# Designing a minibinder against a DUF2321 domain-containing protein from Pseudonocardiales

Target sequence: MSTEARRAFWRSGEPGGNGEPGWQAATVCRRGHVQGYSLQHEPDDLGKCPRCGADVLSRCRHCGFRIRGRRYRPQVISATQFTPPPFCDGCGAAHPWATREQRLYELQNLLDQEEIDDVDRLWIDEQMYRLRADDGSMTEKQEKDIWAGVKRRAPGLFDTAGKAVLSGVVSAGVHAALGL

Starting binder: NEEIEEMLEQMLDEAIEMYYEVEDIIYENPDLDDKTREILEEKLFILDFIIRKLIRMLKRVRA

The predicted pose of the binder on its target:
Amino acid sequence: MSTEARRAFWRSGEPGGNGEPGWQAATVCRRGHVQGYSLQHEPDDLGKCPRCGADVLSRCRHCGFRIRGRRYRPQVISATQFTPPPFCDGCGAAHPWATREQRLYELQNLLDQEEIDDVDRLWIDEQMYRLRADDGSMTEKQEKDIWAGVKRRAPGLFDTAGKAVLSGVVSAGVHAALGL
Amino acid sequence: NEEIEEMLEQMLDEAIEMYYEVEDIIYENPDLDDKTREILEEKLFILDFIIRKLIRMLKRVRA
């Protein structure tokens, strides 16, 4: 398989046509239950998830890229579970099923790209640990204070690229306070 | 510039190749124990992250 064929999904957001080796696409409900993982064509009717009733998606809600499925494998029929990608290949937005841990991990990569003094970075790292360790008891006010502190110390994280990730991590009630 | 762009394209190709190699291991070995599968799936997540980072860097260089 050519290098271009291997990369086609990340560039086009569409599976290969006419049985070309390479990409297949997935359909996944908003809660992460996989409906299909080896599709060439977008289904006419996505419907609801038979397991949980959530809407089924075939495309990123932000940019319209198909959801990346399993790579075409002509020699293997596998019962192995397919794990849907947590982030869109086109725009990087988190899919609804991306876990809080995956989203917070993505933010750490964005932070590594910022120029932040050591003291501020240590403070931010501690807050990321608190967010990851939260068992659901953190209040909206506590979360707002954390994110406001992060924005003051790493304002570059809240640029266009960072906002695309942050909007899926920050509770909706905190978005306005952060310009999300 | 063109030299940085070519380097990033090569890194992207290598990351995608590694992603497919790990994915192949998972699909070719349906009997993997849960712990080993989890490790490989974490590797897929990290590679996916690197691939997206490289794509973002390429977009910035080309802009």
């Amino acid at each position: 398989m050519s290098t271009e064929a291997r990369r086609a999904f990340w560039r086009s957001g569409e599976p290969g046509g006419n049985g070309e080796p390479g990409w297949q696409a997935a359909t996944v409900c908003r809660r992460g239950h996989v409906q299909g993982y080896s599709l060439q064509h977008e289904p006419d009717d996505l419907g609801k998830c038979p397991r949980c009733g959530a809407d089924v998606l075939s495309r990123c809600r932000h940019c319209g890229f198909r959801i990346r499925g399993r790579r075409y494998r002509p020699q293997v029929i596998s019962a192995t579970q397919f794990t849907p990608p947590p982030f869109c290949d086109g725009c990087g937005a988190a899919h609804p099923w991306a876990t809080r841990e995956q989203r917070l991990y993505e933010l750490q990569n964005l932070l590594d790209q910022e120029e932040i003094d050591d003291v501020d970075r240590l403070w931010i790292d501690e807050q990321m640990y608190r967010l990851r360790a939260d068992d659901g008891s953190m209040t909206e006010k506590q979360e707002k204070d954390i994110w406001a502190g992060v924005k003051r110390r790493a304002p570059g994280l809240f640029d266009t690229a960072g906002k695309a990730v942050l909007s899926g991590v920050v509770s909706a009630g905190v978005h306005a306070a952060l310009g999300l | 510039n063109e030299e940085i762009e070519e380097m990033l394209e090569q890194m992207l190709d290598e990351a995608i190749e590694m992603y497919y190699e790990v994915e192949d291991i998972i699909y070719e070995n349906p009997d993997l124990d849960d712990k080993t599968r989890e490790i490989l799936e974490e590797k897929l997540f990290i590679l996916d992250f690197i691939i997206r980072k490289l794509i973002r860097m390429l977009k910035r260089v080309r802009a």

All structures and binding effects described here are computed, not measured.

## Design 1: asparagine in place of Glu23

Problem: The starting binder is the first parent sequence. Its Glu23, in helix 1, only grazes target Gly69, Arg70 and Arg71. How does a shorter, neutral residue fare?

Solution: The design ranks higher and becomes the parent sequence. Asn23 rests against target Trp23, and helix 1 gains contacts near the target's N-terminus. A small amide may suit the neighboring aromatic ring better than a charge does.

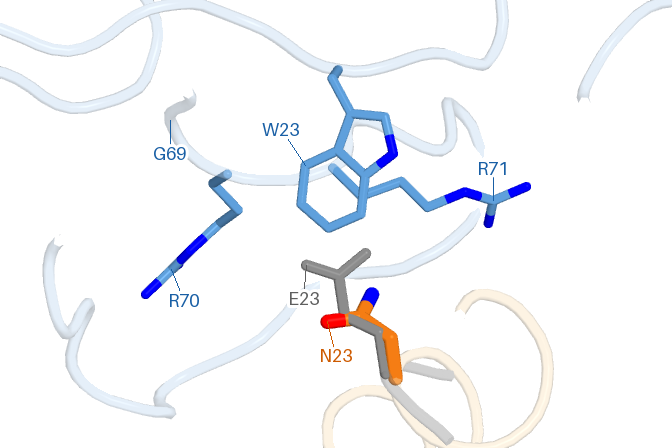
Asparagine in place of Glu23 near target Trp23, Arg70 and Arg71, with the old side chain gray, the new one orange and target residues blue. The close-ups each come from a single predicted structure, whose polar contacts are dashed; the description keeps to bonds found in a majority of the models.

## Design 2: glutamate in place of Ile16, tyrosine in place of Ile55

Problem: Binder Ile16 touches target Ala5 and Ala8, while Ile55, in helix 2, touches target Trp10. What do these substitutions change?

Solution: The predicted effect is negative, so the parent sequence stays. No reliable pose emerges. A charge in a nonpolar contact or crowding near Trp10 could be responsible.

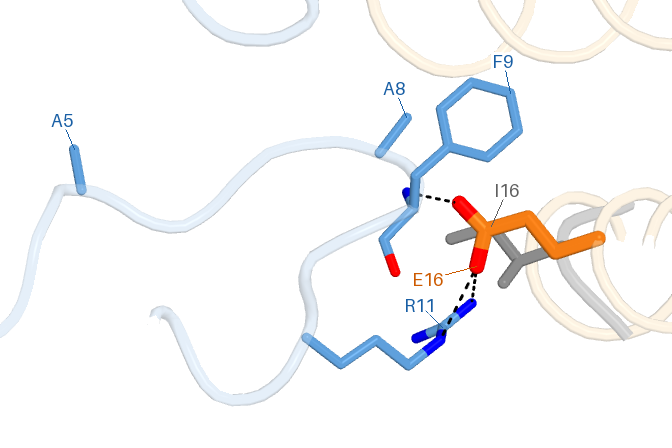
Glutamate in place of Ile16, with target Ala5, Ala8, Phe9 and Arg11.

## Design 3: lysine in place of Arg52, aspartate in place of Arg60

Problem: Binder Arg52 lies against target Phe87 and forms a salt bridge with Glu106. Binder Arg60 hydrogen-bonds to the backbone of target Gln113. How does replacing both play out?

Solution: This design ranks far lower and is dropped. Its placement is uncertain. Lysine lacks arginine's flat, multi-donor tip, and aspartate reverses a charge; either might matter.

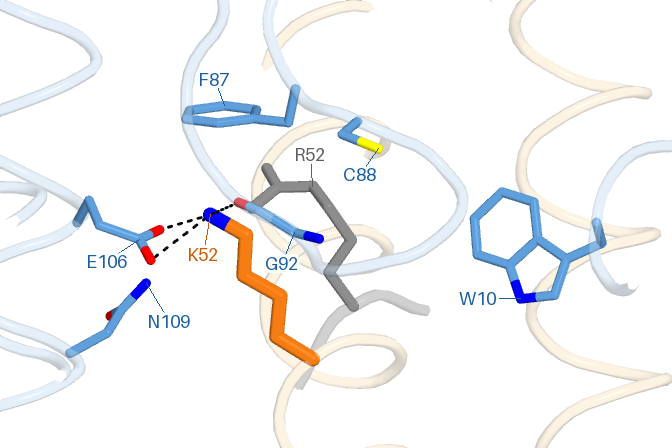
Lysine in place of Arg52, with target Trp10, Phe87, Glu106 and Asn109.

## Design 4: glutamate in place of Tyr20, arginine in place of Lys53

Problem: Binder Tyr20 touches target Glu4, Trp23 and Arg71, hydrogen-bonding to the Glu4 backbone. Binder Lys53 touches target Asn109 and pairs with Asp112. What follows from this exchange?

Solution: The predicted effect is positive, and both substitutions enter the parent sequence. Glu20 forms a salt bridge with target Arg71 and a hydrogen bond with Trp23. Arg53 keeps the Asp112 bridge and hydrogen-bonds to Asn109. Better polar pairing plausibly outweighs contacts lost near the target's N-terminus, though neither substitution is tested alone.

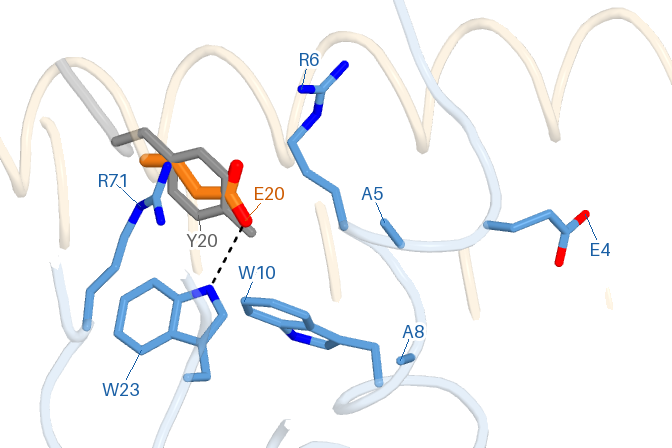
Glutamate in place of Tyr20, with target Glu4, Arg6, Trp23 and Arg71.

## Design 5: glutamine in place of Glu28

Problem: Binder Glu28 forms a salt bridge with target Arg73 and touches Val76. What does removing its charge do?

Solution: The ranking is essentially unchanged, and the parent sequence keeps Glu28. Gln28 still touches Val76 but loses the bridge. That bridge seems dispensable, or small gains elsewhere offset it.

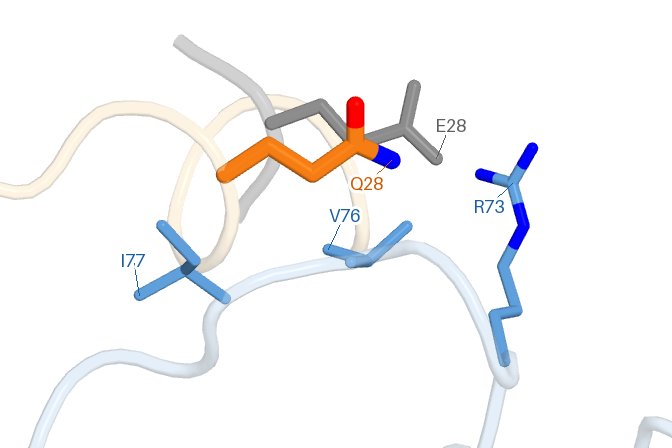
Glutamine in place of Glu28, with target Arg73, Val76 and Ile77.

## Design 6: aspartate in place of Glu20, leucine in place of Phe49

Problem: Binder Glu20 bonds with target Trp23 and Arg71, while Phe49 lies against target Tyr105 and Asn109. How do smaller relatives compare?

Solution: They rank far lower and are discarded. Asp20 touches Arg71 but makes neither the salt bridge nor the Trp23 hydrogen bond. Leu49 contacts target Glu106 and Asn109 but leaves Tyr105. Shorter reach, lost aromatic contact or both may explain the drop.

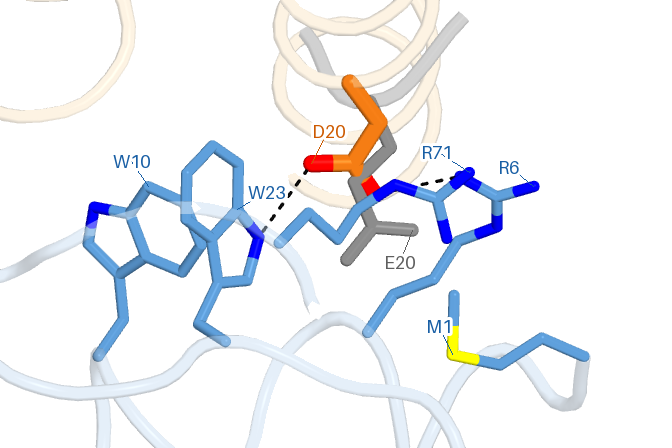
Aspartate in place of Glu20, with target Arg6, Trp23 and Arg71.

## Design 7: threonine in place of Leu12, leucine in place of Ile51

Problem: Binder Leu12 has no consistent target partner here, and Ile51 touches target Trp10. Does this pair move the ranking?

Solution: The predicted effect is about neutral, so neither is kept. Thr12 touches target Arg11, and Leu51 preserves the Trp10 contact, suggesting that either aliphatic shape suits this ring.

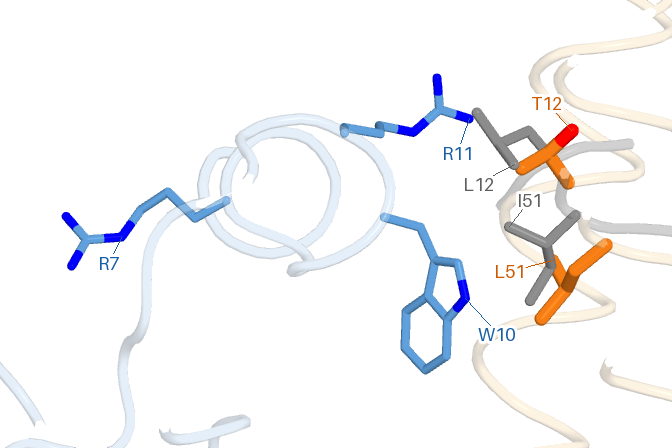
Leucine in place of Ile51 and threonine in place of Leu12, with target Arg7, Trp10 and Arg11.

## Design 8: aspartate in place of Glu9, tryptophan in place of Tyr19

Problem: Binder Glu9 pairs with target Arg11. Binder Tyr19 rests on target Trp23 and hydrogen-bonds to Arg68. What happens with a shorter acid and a larger ring?

Solution: The design ranks far lower, leaving the parent sequence intact. The binder cannot be placed with confidence. Tryptophan adds bulk and lacks tyrosine's hydroxyl, although aspartate's shorter reach could also contribute.

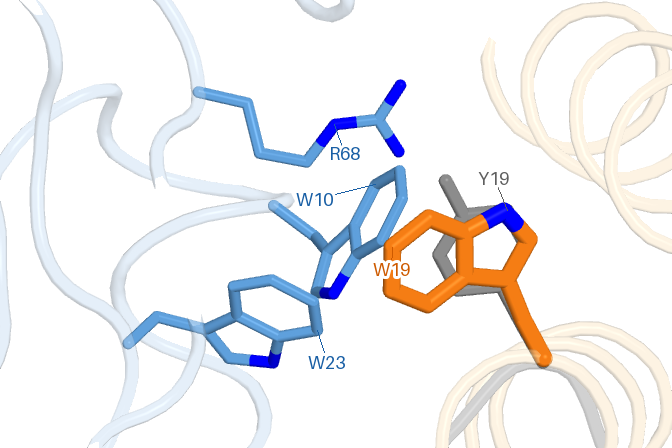
Tryptophan in place of Tyr19, with target Trp10, Trp23 and Arg68.

## Design 9: glutamate in place of Asn23, glycine in place of Arg37

Problem: Binder Asn23 touches target Trp23, while Arg37 only brushes target Thr80. How does the combination rank?

Solution: The predicted effect is strongly negative, and both substitutions are dropped. Glu23 gains a salt bridge with target Arg71, but Trp23 loses its contact with this position and its hydrogen bond to binder Glu20. Gly37 has no lasting partner and may weaken helix 2. The result is consistent with design 1's preference for asparagine.

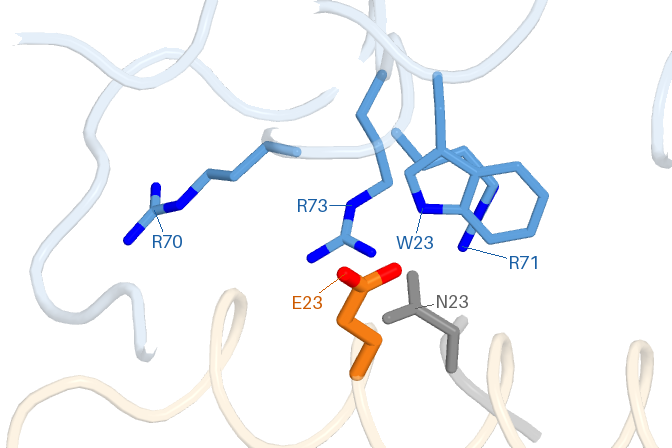
Glutamate in place of Asn23, with target Trp23, Arg70, Arg71 and Arg73.

## Design 10: glutamine in place of Tyr27, phenylalanine in place of Ile46

Problem: Binder Tyr27 touches target Ser78 and Thr80, and its backbone hydrogen-bonds to Ser78. Binder Ile46 makes no regular target contact. What comes of removing one ring and adding another?

Solution: This pair ranks higher and joins the parent sequence. Gln27 hydrogen-bonds to the backbone of target Arg71 while still touching Thr80, and Phe46 reaches target Tyr105. The polar anchor, the aromatic contact or both may help, even though binder Glu20 loses its hydrogen bond to target Trp23.

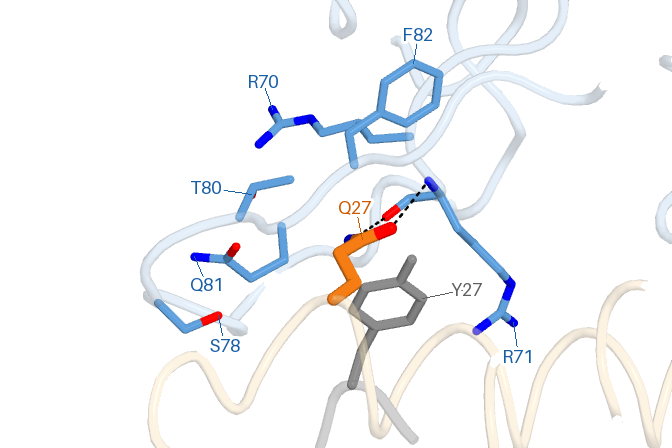
Glutamine in place of Tyr27, with target Arg71, Ser78 and Thr80.

## Design 11: isoleucine in place of Gln27, tyrosine in place of Phe45

Problem: Binder Gln27 bonds to the target's Arg71 backbone and touches Thr80. Binder Phe45 sits against target Pro86, Gln102 and Tyr105. What do these substitutions bring?

Solution: The design ranks lower and is set aside. The pose shifts: Ile27 touches Arg71 and Val76 without the hydrogen bond, and Tyr45 keeps only Tyr105. Either loss could account for the result.

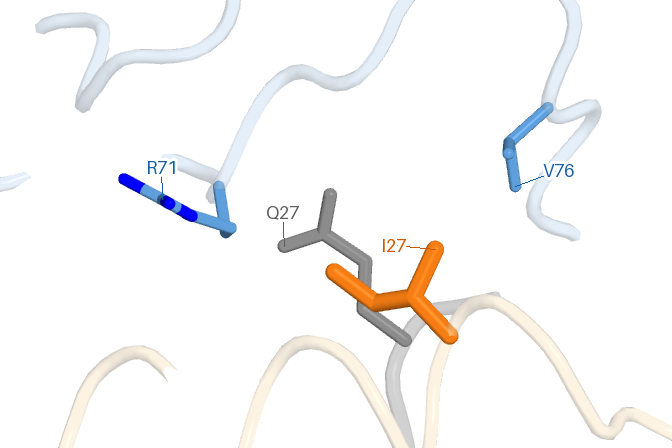
Isoleucine in place of Gln27 near target Arg71 and Val76, with the old binder laid onto the new pose.

## Design 12: proline in place of Asp24, isoleucine in place of Phe45

Problem: Binder Asp24 forms salt bridges with target Arg71 and Arg73, while Phe45 contacts target Pro86, Gln102 and Tyr105. How do two nonpolar replacements fare?

Solution: The predicted effect is strongly negative, so the parent sequence stands. Pro24 merely touches Arg73, and Ile45 loses Pro86. Proline removes the bridges and probably strains helix 1, though its share cannot be isolated.

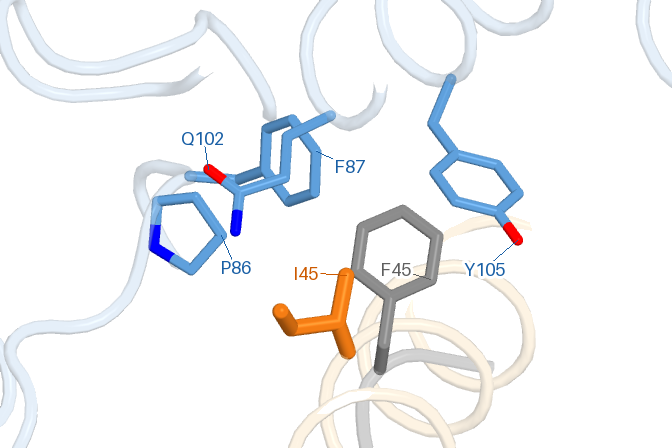
Isoleucine in place of Phe45, with target Pro86, Phe87, Gln102 and Tyr105.

## Design 13: phenylalanine in place of Ile16, histidine in place of Phe45

Problem: Binder Ile16 now lies against target Arg6, Arg7 and Trp10, and Phe45 against target Pro86, Gln102 and Tyr105. What is the effect of these rings?

Solution: The pair ranks lower and is not adopted. The binder takes a different pose, with Phe16 at target Trp23, Arg70 and Arg71. His45 touches Phe87 and Tyr105 and hydrogen-bonds to Glu106. Extra bulk at 16 or polarity at 45 may disfavor the earlier arrangement.

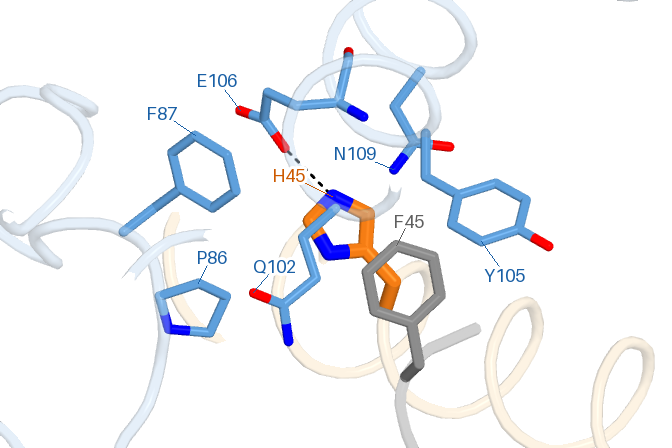
Histidine in place of Phe45, with target Phe87, Tyr105 and Glu106.

## Design 14: methionine in place of Gln27, valine in place of Arg52

Problem: Binder Gln27 contacts target Thr80 and the Arg71 backbone, while Arg52 engages target Phe87 and Glu106. Where do hydrophobic replacements rank?

Solution: They rank far lower, and neither is carried forward. Met27 touches Arg71 and Val76, and Val52 touches Phe87 and Gly92. Both the backbone hydrogen bond and the Glu106 salt bridge disappear, suggesting that nonpolar contact does not make up for them.

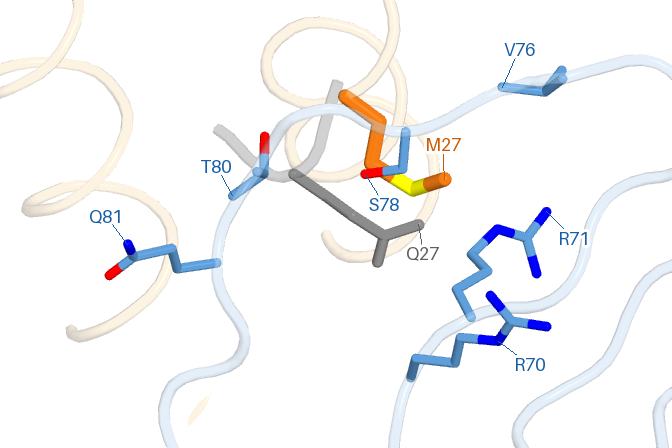
Methionine in place of Gln27, with target Arg71, Val76 and Thr80.

## Design 15: phenylalanine in place of Gln27

Problem: Binder Gln27 touches target Thr80 and hydrogen-bonds to the Arg71 backbone. What does this substitution do alone?

Solution: Its predicted effect is negative, so Gln27 stays. Phe27 lies against target Val76 and Ser78, and the pose shifts. As in designs 11 and 14, binder Glu9 and Leu12 lose contact with target Arg7. Glutamine's hydrogen bond may therefore help position all of helix 1.

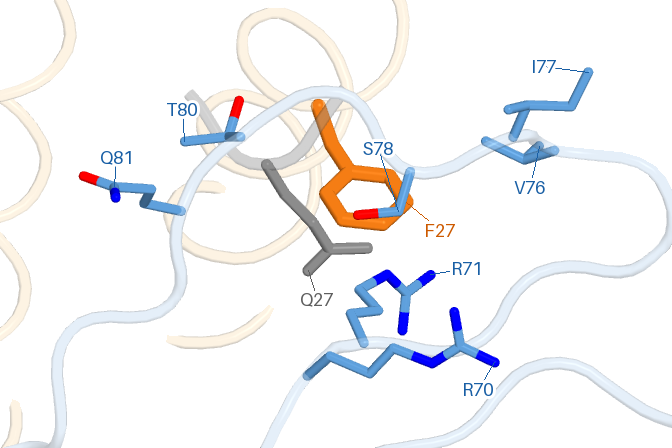
Phenylalanine in place of Gln27, with target Arg71, Val76, Ser78 and Thr80.

## Design 16: tryptophan in place of Tyr19, tyrosine in place of Arg60

Problem: Binder Tyr19 touches target Trp23 and hydrogen-bonds to Arg68, while Arg60 makes only marginal contact with target Gln113. How does this pairing compare?

Solution: It ranks far lower and is dropped, with no dependable pose. The echo of design 8 casts suspicion on Trp19, but both designs carry a second substitution.

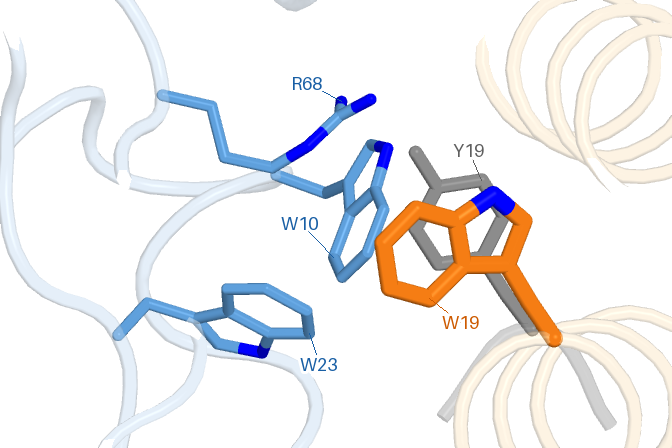
Tryptophan in place of Tyr19, with target Trp10, Trp23 and Arg68.

## The best design

Design 10 is best overall, ranking far higher than the start with a confidently predicted interface. It carries Glu20, Asn23, Gln27, Phe46 and Arg53.

Its sequence: NEEIEEMLEQMLDEAIEMYEEVNDIIQENPDLDDKTREILEEKLFFLDFIIRRLIRMLKRVRA

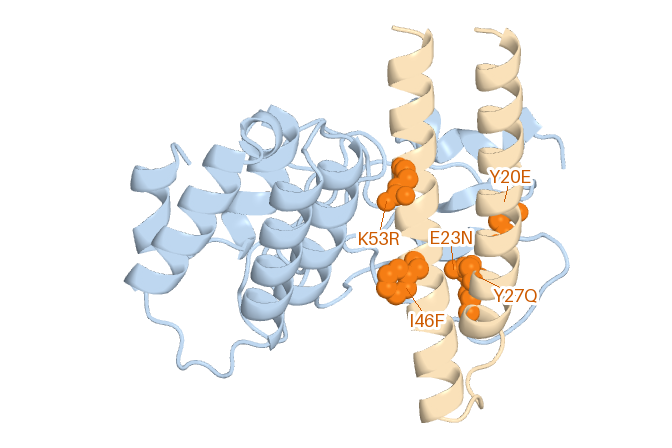
The whole final complex, target pale blue and binder pale orange, with side chains that differ from the start as orange spheres.

## What this target wants from a binder

On binder helix 1, the predictions favor acids facing the target's arginines: Asp13 at Arg7, Glu20 at Arg6 and Arg71, and Asp24 at Arg71 and Arg73. Alongside these, they favor neutral polar residues: Tyr19 at target Arg68, Asn23 at target Trp23 and Gln27 at the target's Arg71 backbone. The charge on binder Glu28 appears optional.

Binder positions 16, 51 and 55 cover target Trp10 with medium aliphatic side chains. On helix 2, the favored design places phenylalanines at 45, 46 and 49 around target Tyr105 and Asn109, Asp48 at target Arg68, and arginines at 52 and 53 opposite target Glu106 and Asp112.

The predictions disfavor glutamate at binder position 23 and nonpolar residues at 27. Paired substitutions also suggest avoiding tryptophan at 19, a shorter acid at 20, proline or glycine within the helices, and replacements for Ile16, Phe45 or Arg52.